Engineer: How does a small protein hold a surface where exposed tryptophans and other oily side chains sit right beside charged and polar groups? Grease alone leaves the charges unanswered, and charge alone wastes the tryptophans. The surface belongs to the catalytic subunit of molybdopterin synthase from Bacteroidota, an enzyme of molybdenum cofactor synthesis. The binder is a 93-residue miniprotein.
Target sequence: MIDIQILESTLNTQEAIQAVSGVQCGALITFTGTVRDNTTGRKVLRLEYECYQAMALGQMKALAENALGQYNIQHISIHHRMGILIPGDIAVIIAVGSAHRADAFAACQYLIDTLKQTVPIWKKEVFTDGEVWVSAHS
Starting binder sequence: MRRVAFKVILKEEFLNKDFDEVIEEFKRIFEKYAKEYSDEPFKLKSITPSKEGGIVQFRFVFEDVKDPNLKFIVQLSLLKIFGSDVIKLKEEQ

Predicted starting complex, target first:
């Protein structure tokens, strides 16, 4: 089971955990990516995330399908927030449900690393003294 | 007539192709994704490589941009060529 969501509203960790839960799963692993208050020593006031939704969803679905084929796992959830985020906000949640914990850890690591490598998302970093648009993964 | 430019920056040590190979590969991959993800043609004016102090840059200039999703197509194309952990990609303002 694959659950992919791109939302402008606050992400809910419990929803992602619940989406990958099941009686066949002995392990649930989650990764939560949050907004830090600095980038290379500069104070971050906010981040503004953008994506082309159809493209990002397509790449995220392909990523999740590859993980299901490569790892012995049952369920994957990927929730990514778009729009305006401030320090402390959750930008991404990845959750994995599997029978055994080793498979869930491996798949979750693969998912977050590969999401950063393959899914096109831009962010605007807004500092006290300016702003810059960068790819979200650089 | 909207002009949009992008800059990709990487350390020279991570570049294992010559500049012309990168440019040719980008054009091929970009054409593929542009057809898949946009109904509008894109007018790629130039791709300008440069190197200084162990840093390599490629500057991509597009003209007559009508689809605001161009930056995502450029990003996707560059991610297929380079690892995201070795490049920095910026839109020029």
């Amino acid at each position: 089971m694959i659950d992919i969501q791109i939302l402008e509203s606050t992400l809910n960790t419990q929803e992602a955990i619940q989406a990958v839960s099941g009686v066949q799963c002995g392990a649930l692993i989650t990764f939560t990516g949050t907004v830090r208050d600095n980038t290379t020593g500069r104070k971050v006031l906010r981040l503004e995330y953008e994506c082309y939704q159809a493209m990002a969803l397509g790449q995220m679905k392909a990523l999740a399908e590859n993980a299901l084929g490569q790892y012995n796992i049952q369920h994957i959830s990927i929730h990514h927030r778009m729009g305006i985020l401030i320090p402390g906000d959750i930008a991404v949640i990845i959750a994995v449900g599997s029978a055994h914990r080793a498979d869930a850890f491996a798949a979750c690591q693969y998912l977050i690393d590969t999401l950063k490598q393959t899914v096109p998302i831009w962010k605007k970093e807004v500092f006290t003294d300016g702003e810059v648009w960068v790819s979200a993964h650089s | 007539m909207r002009r949009v430019a992008f800059k990709v920056i990487l350390k020279e040590e991570f570049l294992n192709k010559d500049f012309d190979e990168v440019i040719e590969e980008f054009k091929r991959i970009f054409e593929k994704y542009a057809k898949e993800y946009s109904d509008e043609p894109f007018k790629l004016k130039s791709i300008t490589p440069s190197k200084e102090g162990g840093i390599v840059q490629f500057r991509f200039v597009f003209e007559d941009v009508k689809d605001p999703n161009l930056k995502f197509i450029v990003q996707l194309s560059l991610l297929k060529i380079f690892g995201s952990d070795v490049i920095k990609l910026k839109e020029e303002q």

Analyst: No binding has been measured here: the structures and the effects are all predictions. In the starting model, binder helix 3 supplies K71, F72, Q75, L76 and L79, helix 2 adds Y37, and strand 4 runs along the target's W122 to S135 region. Each variant is compared with the working design, which changes only when a variant is predicted to beat it.

Engineer: Start with L76→V on helix 3. The leucine touches the target's M55, Q59 and P120. True or false: this variant is predicted to bind less tightly than the working design.

Analyst: False; predicted binding is roughly equal, and the working design stays. V76 still meets M55 and P120 but loses Q59, and F72 loses M55. Valine is smaller but still oily, which probably explains why little changes.

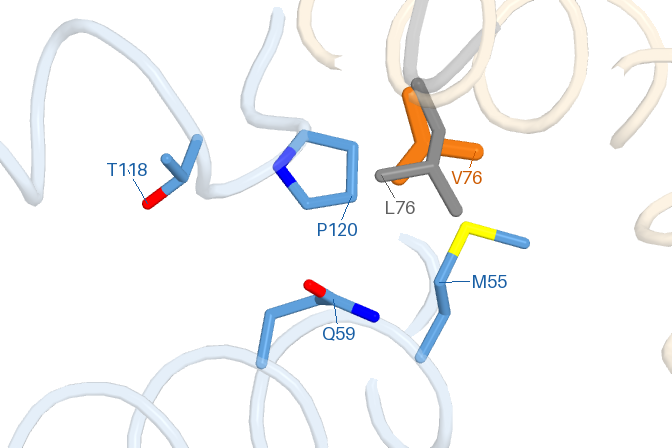
Close-up of L76→V, with the old side chain in gray, the new one in orange, and the target's M55, Q59, T118 and P120 in blue. The close-ups each come from a single predicted structure, whose polar contacts are dashed; the text counts only contacts that most of the models share.

Engineer: Next is S84→G, in a binder loop. The serine's side chain hydrogen-bonds to Q117 and to the backbone of K116, and its own backbone also bonds to Q117. Does the binder bind better with glycine, by prediction?

Analyst: Yes, better, so G84 joins the working design. That is surprising from the contacts: G84 only grazes Q117. Elsewhere, the binder's K80 gains a hydrogen bond to the target's Q59, which may help offset the loss.

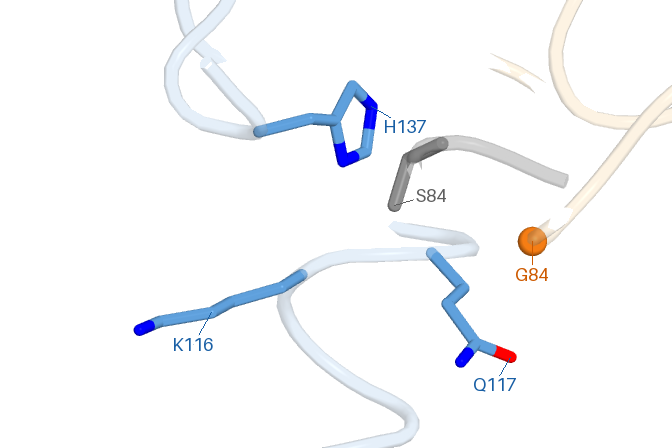
Close-up of S84→G beside the target's K116, Q117 and H137.

Engineer: Now three together: Y37→E/F72→V/Q75→E. Y37 lies against Y52 and M55. F72 touches E50, C51, Y52, M55 and W122. Q75 meets P120, I121 and W122, with hydrogen bonds to W122 and the backbone of I121. Can you tell me how predicted binding shifts, if at all?

Analyst: It shifts sharply downward, and the working design stands. The modelled complex is too uncertain to read new contacts from. Two aromatic rings go and two negative charges arrive at a site that includes the target's E50, a plausible cause, but the trio can't say which replacement matters most.

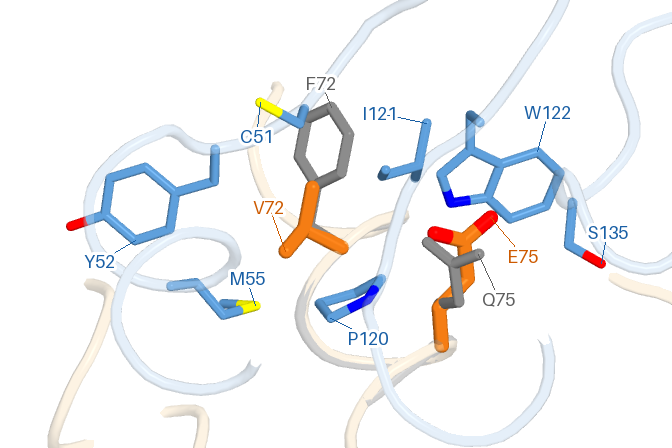
Close-up of Q75→E and F72→V, with the variant laid onto the earlier design's pose, near the target's C51, Y52, M55, P120, I121, W122 and S135.

Engineer: On strand 1, F6 rests against the target's W122. Would you expect F6→H to destabilise the complex?

Analyst: No, predicted stability stays about the same, and F6 is kept. H6 still touches W122. Histidine is more polar but also aromatic, so it can probably fill a similar role.

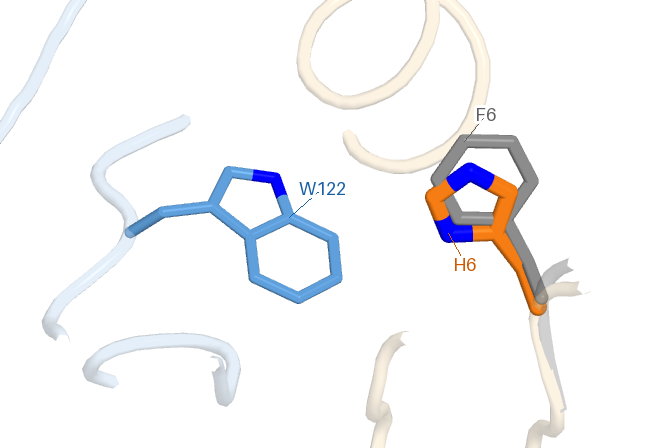
Close-up of F6→H beside the target's W122.

Engineer: On strand 4, L89 touches W122 and S135 and pairs backbone to backbone with S135. Up, down or flat: predicted binding after L89→E?

Analyst: Flat, so L89 stays. E89 keeps no lasting contact with the target, and E91 lets go of W122, while L79 picks up P120. The contacts don't explain why so much can be lost at so little predicted cost.

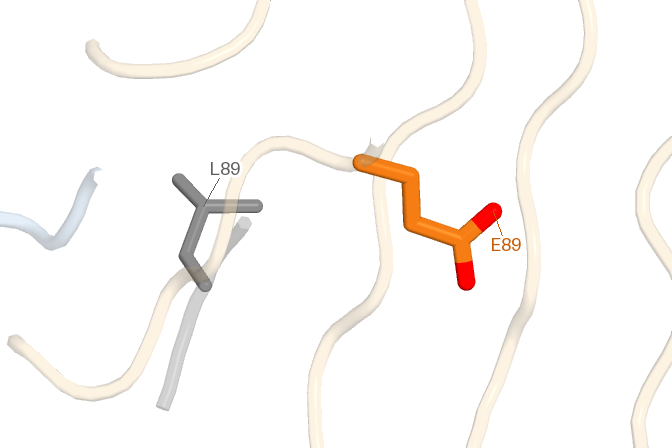
Close-up of L89→E, with the old binder laid onto the new pose and no target residue close enough to be drawn.

Engineer: Another trio: V65→A/K71→A/K90→S. V65, in a loop, has no lasting target contact. K71 forms a salt bridge with E50, touches W122 and bonds to it through its backbone. K90 only brushes W122, W133 and V134. True or false: this variant is predicted to bind less tightly.

Analyst: True, and by a large margin; the working design holds. No reliable pose emerges. Alanine at 71 removes the charge that answers E50, which is a reasonable suspect, though the three changes are not separated here.

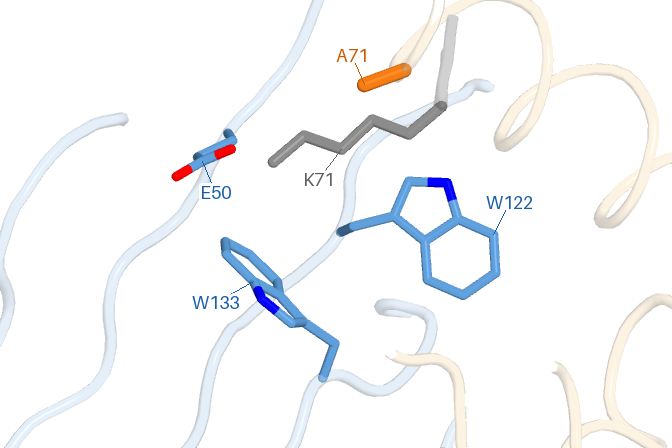
Close-up of K71→A beside the target's E50, W122 and W133.

Engineer: Then Y37→M/F72→S/L79→V. Y37 and F72 have the contacts already described, and L79 sits against Q117 and T118. Does the binder bind better with these, by prediction?

Analyst: No, far worse, and none is carried forward. Again the predicted pose is unreliable. Both aromatic rings are gone and L79 is trimmed, so a loss of oily surface is likely involved, with the blame still shared.

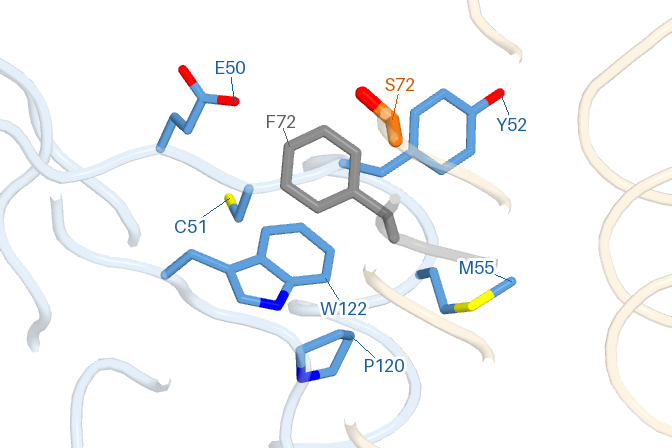
Close-up of F72→S near the target's E50, C51, Y52, M55, P120 and W122.

Engineer: Back to L89, which touches W122 and S135 and pairs with S135's backbone, now as L89→I. Would it be possible to say how predicted binding shifts?

Analyst: It doesn't shift noticeably, so leucine remains. I89 keeps W122 but moves its backbone pairing and side-chain contact from S135 to A136. Q75 also trades I121 and W122 for A136. The two side chains are similarly oily and equal in size, which fits a flat result.

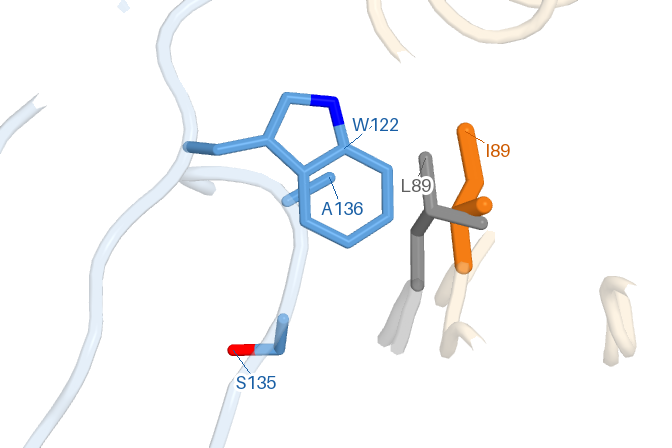
Close-up of L89→I beside the target's W122, S135 and A136.

Engineer: K71→Q tests that position alone. The lysine holds E50 by a salt bridge and W122 through contact and a backbone hydrogen bond. Would you expect the change to destabilise the complex?

Analyst: Yes, the complex is predicted to be less stable, plainly so, and K71 stays. Q71 keeps both links to W122 but loses the salt bridge, and L89 shifts its pairing from S135 to A136. Glutamine is polar but uncharged, so the missing charge opposite E50 is the likely cost.

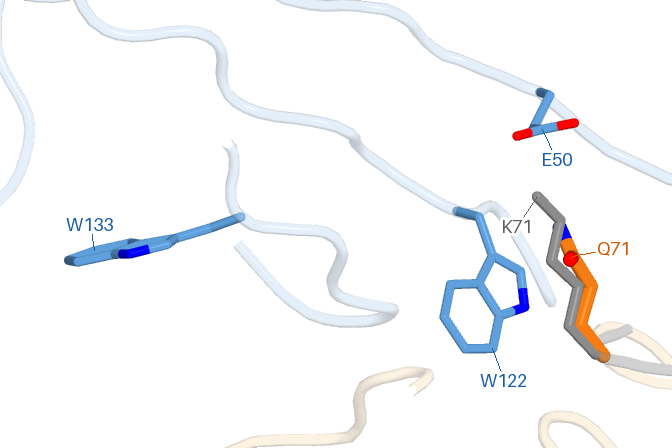
Close-up of K71→Q beside the target's E50, W122 and W133.

Engineer: Y37 on helix 2 also gets a test of its own, Y37→L. It lies against Y52 and M55. Up, down or flat, by prediction?

Analyst: Down, by a lot, so the tyrosine stays. The new pose can't be trusted for contacts. Leucine is oily but has neither the ring nor the hydroxyl, and one or both probably matter here.

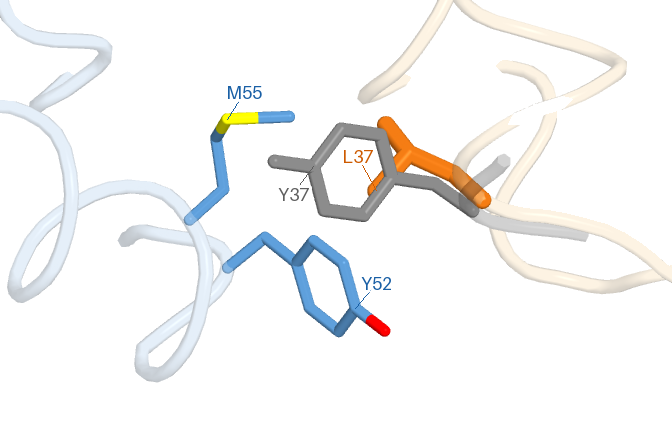
Close-up of Y37→L beside the target's Y52 and M55.

Engineer: Now a pair on strand 4, K88→E/L89→I. K88 only skims V134 and S138, while L89 touches W122 and S135 and pairs with S135. True or false: the variant is predicted to bind less tightly.

Analyst: False; it is predicted to bind more tightly, and both replacements enter the working design. E88 now rests against V134, and I89 keeps all of leucine's contacts. Since L89→I alone is flat on this same background, E88 probably contributes, alone or jointly with I89.

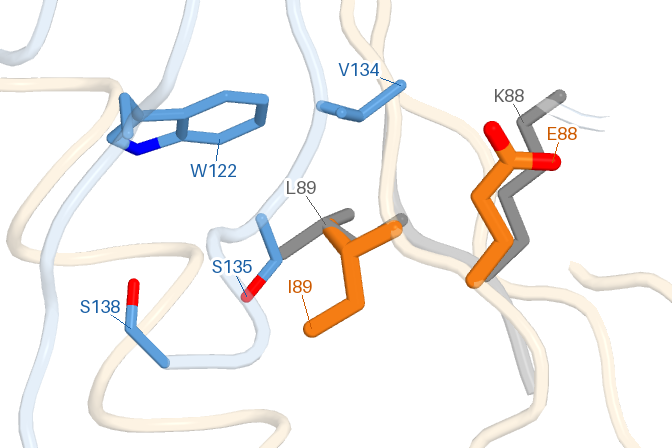
Close-up of L89→I and K88→E beside the target's W122, V134, S135 and S138.

Engineer: L76→V returns on this new working design, where the leucine again meets M55, Q59 and P120. Does it bind better, by prediction?

Analyst: No, much worse, so L76 stays. V76 still reaches all three residues, but K80 loses its hydrogen bond to Q59, a bond the starting design never had. Valine's smaller size may matter more here, though these contacts don't account for so large a drop.

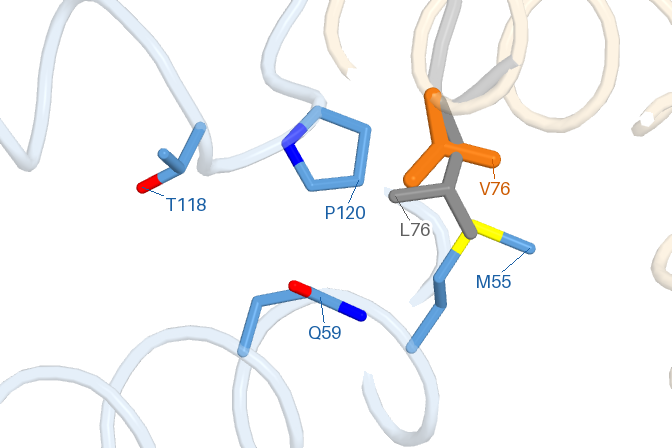
Close-up of L76→V on the newer design, beside the target's M55, Q59, T118 and P120.

Engineer: Next on strand 4 is K90→N, where the lysine lies against V134. How would you expect binding to shift, if at all?

Analyst: No real shift is predicted, and K90 stays. N90 makes only fleeting contact with W122, W133 and V134. The lysine has no charged partner on the target, so losing its charge probably costs little.

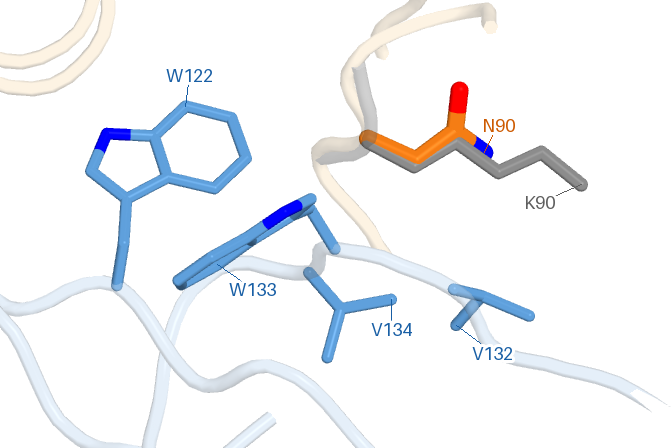
Close-up of K90→N near the target's W122, V132, W133 and V134.

Engineer: Another trio: F72→V/L79→M/K90→E. F72 touches E50, C51, Y52, M55 and W122; L79 touches Q117 and T118; K90 touches V134. Would this destabilise the complex?

Analyst: Yes, the complex is likely to be strongly destabilised, and the working design is unchanged. No dependable pose remains to inspect. Losing the phenylalanine ring is a likely factor, but this trio cannot prove it.

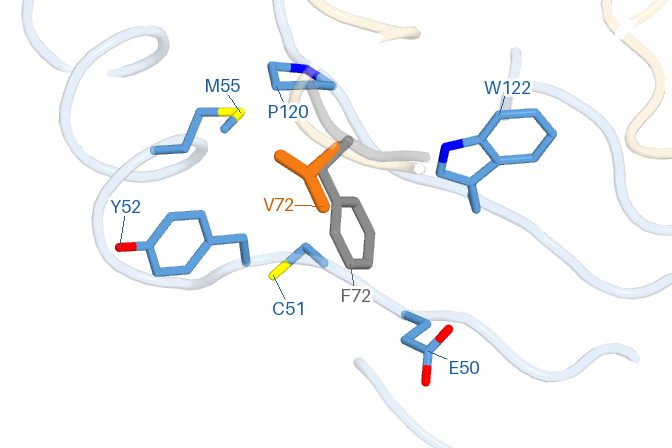
Close-up of F72→V, with the variant laid onto the earlier design's pose, near the target's E50, C51, Y52, M55, P120 and W122.

Engineer: Then isolate it with F72→M, which swaps the ring for a long, flexible, oily chain at those same five contacts. Up, down or flat?

Analyst: Down, and heavily, according to the prediction; F72 stays. Contacts are again unreadable. Methionine is oily and fairly large, so the aromatic ring itself seems to be what this spot needs.

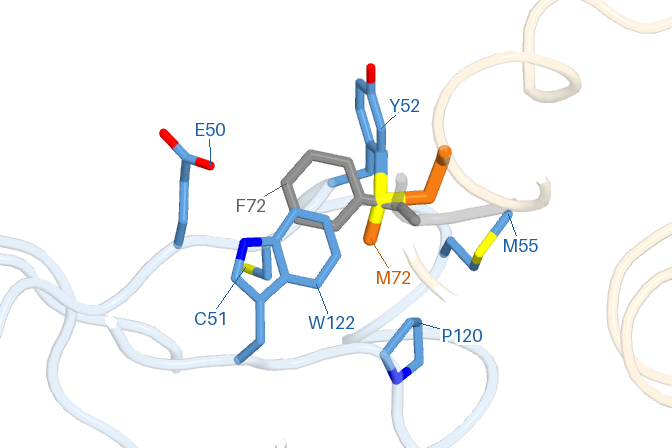
Close-up of F72→M near the target's E50, C51, Y52, M55, P120 and W122.

Engineer: At the end of strand 4, E91 touches W122 and pairs with W133's backbone. True or false: E91→R is predicted to bind less tightly.

Analyst: False; it is predicted to bind far more tightly, and R91 joins the working design. It keeps the W133 pairing, touches both tryptophans and forms a salt bridge with E50. Replacing a negative charge with a positive one near the target's glutamate is the likely reason.

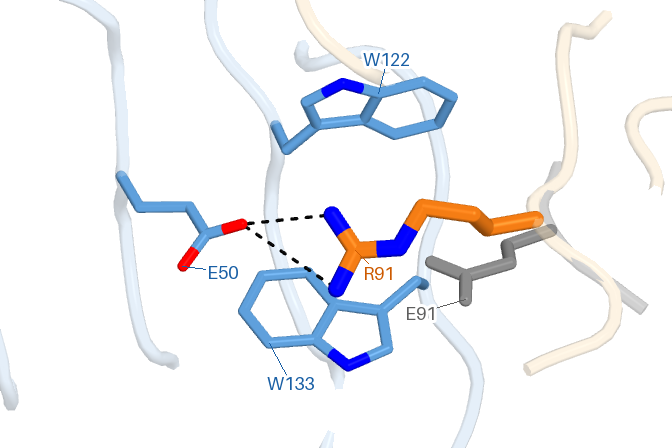
Close-up of E91→R beside the target's E50, W122 and W133.

Engineer: With R91 in place, L76→V comes up once more, against the same M55, Q59 and P120. Does the binder bind better, by prediction?

Analyst: No, far worse, and the leucine is kept. As before, V76 touches all three residues while K80 loses Q59. The missing bond may contribute, but the contacts still look too similar to explain the size of the loss.

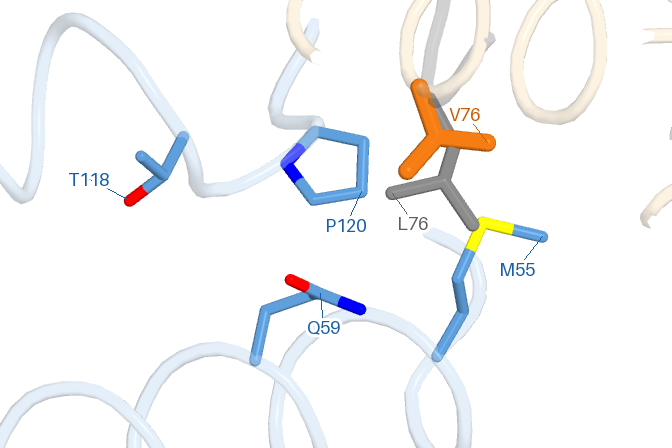
Close-up of L76→V on the design carrying R91, beside the target's M55, Q59, T118 and P120.

Engineer: Now F6→V/L76→I/K90→S. F6 touches W122, L76 has its usual three contacts, and K90 just brushes W122, W133 and V134. Can you say how predicted binding shifts?

Analyst: It shifts upward, plainly, and all three are carried forward. V6 has only slight contact with W122, I76 keeps M55, Q59 and P120, and S90 brushes the same residues as the lysine did. The contacts hardly change for the better, so they don't explain the gain, and no single replacement can claim it.

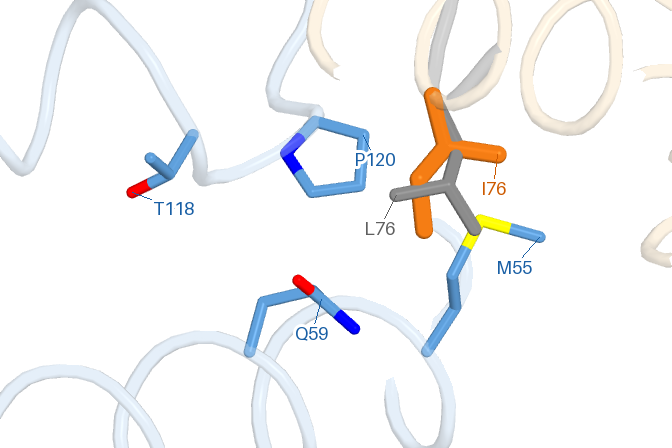
Close-up of L76→I beside the target's M55, Q59, T118 and P120.

Engineer: Which design is the overall best?

Analyst: This one, carrying F6→V, L76→I, S84→G, K88→E, L89→I, K90→S and E91→R. It is predicted to bind far better than the starting design.
Final binder sequence: MRRVAVKVILKEEFLNKDFDEVIEEFKRIFEKYAKEYSDEPFKLKSITPSKEGGIVQFRFVFEDVKDPNLKFIVQISLLKIFGGDVIEISREQ

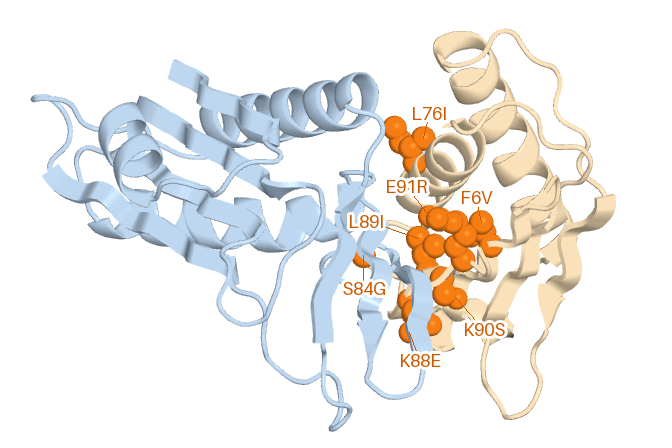
The whole final complex, with the target in pale blue, the binder in pale orange, and the side chains that differ from the start as orange spheres.

Engineer: So what does this target want from a binder?

Analyst: The predictions favor two aromatic anchors. F72 meets E50, C51, Y52, M55 and W122, and even methionine fails there; Y37 meets Y52 and M55, and leucine fails there. They also favor positive charge facing the target's E50: K71 loses out to neutral glutamine, and R91 is far better than glutamate.

Engineer: And the rest of helix 3?

Analyst: Position 76 favors a full-sized oily side chain. Valine is harmless in the starting design but costly in both later ones, while isoleucine appears only within a successful trio. Q75 and L79 make good contacts with the P120 and Q117 regions, but their replacements are tried only in groups, so keeping them is caution, not proof.

Engineer: Where is there freedom?

Analyst: Mostly at the edges. Position 89 accepts glutamate or isoleucine, 90 accepts asparagine, and 6 accepts histidine, all with little predicted change. Glycine is favored at 84, and glutamate probably at 88. What to avoid is giving up the rings at 37 and 72, leaving E50 without positive partners, or placing a negative charge at 91. Contact lists deserve some caution too: S84→G loses several contacts and still improves, while L76→V keeps its own and falls.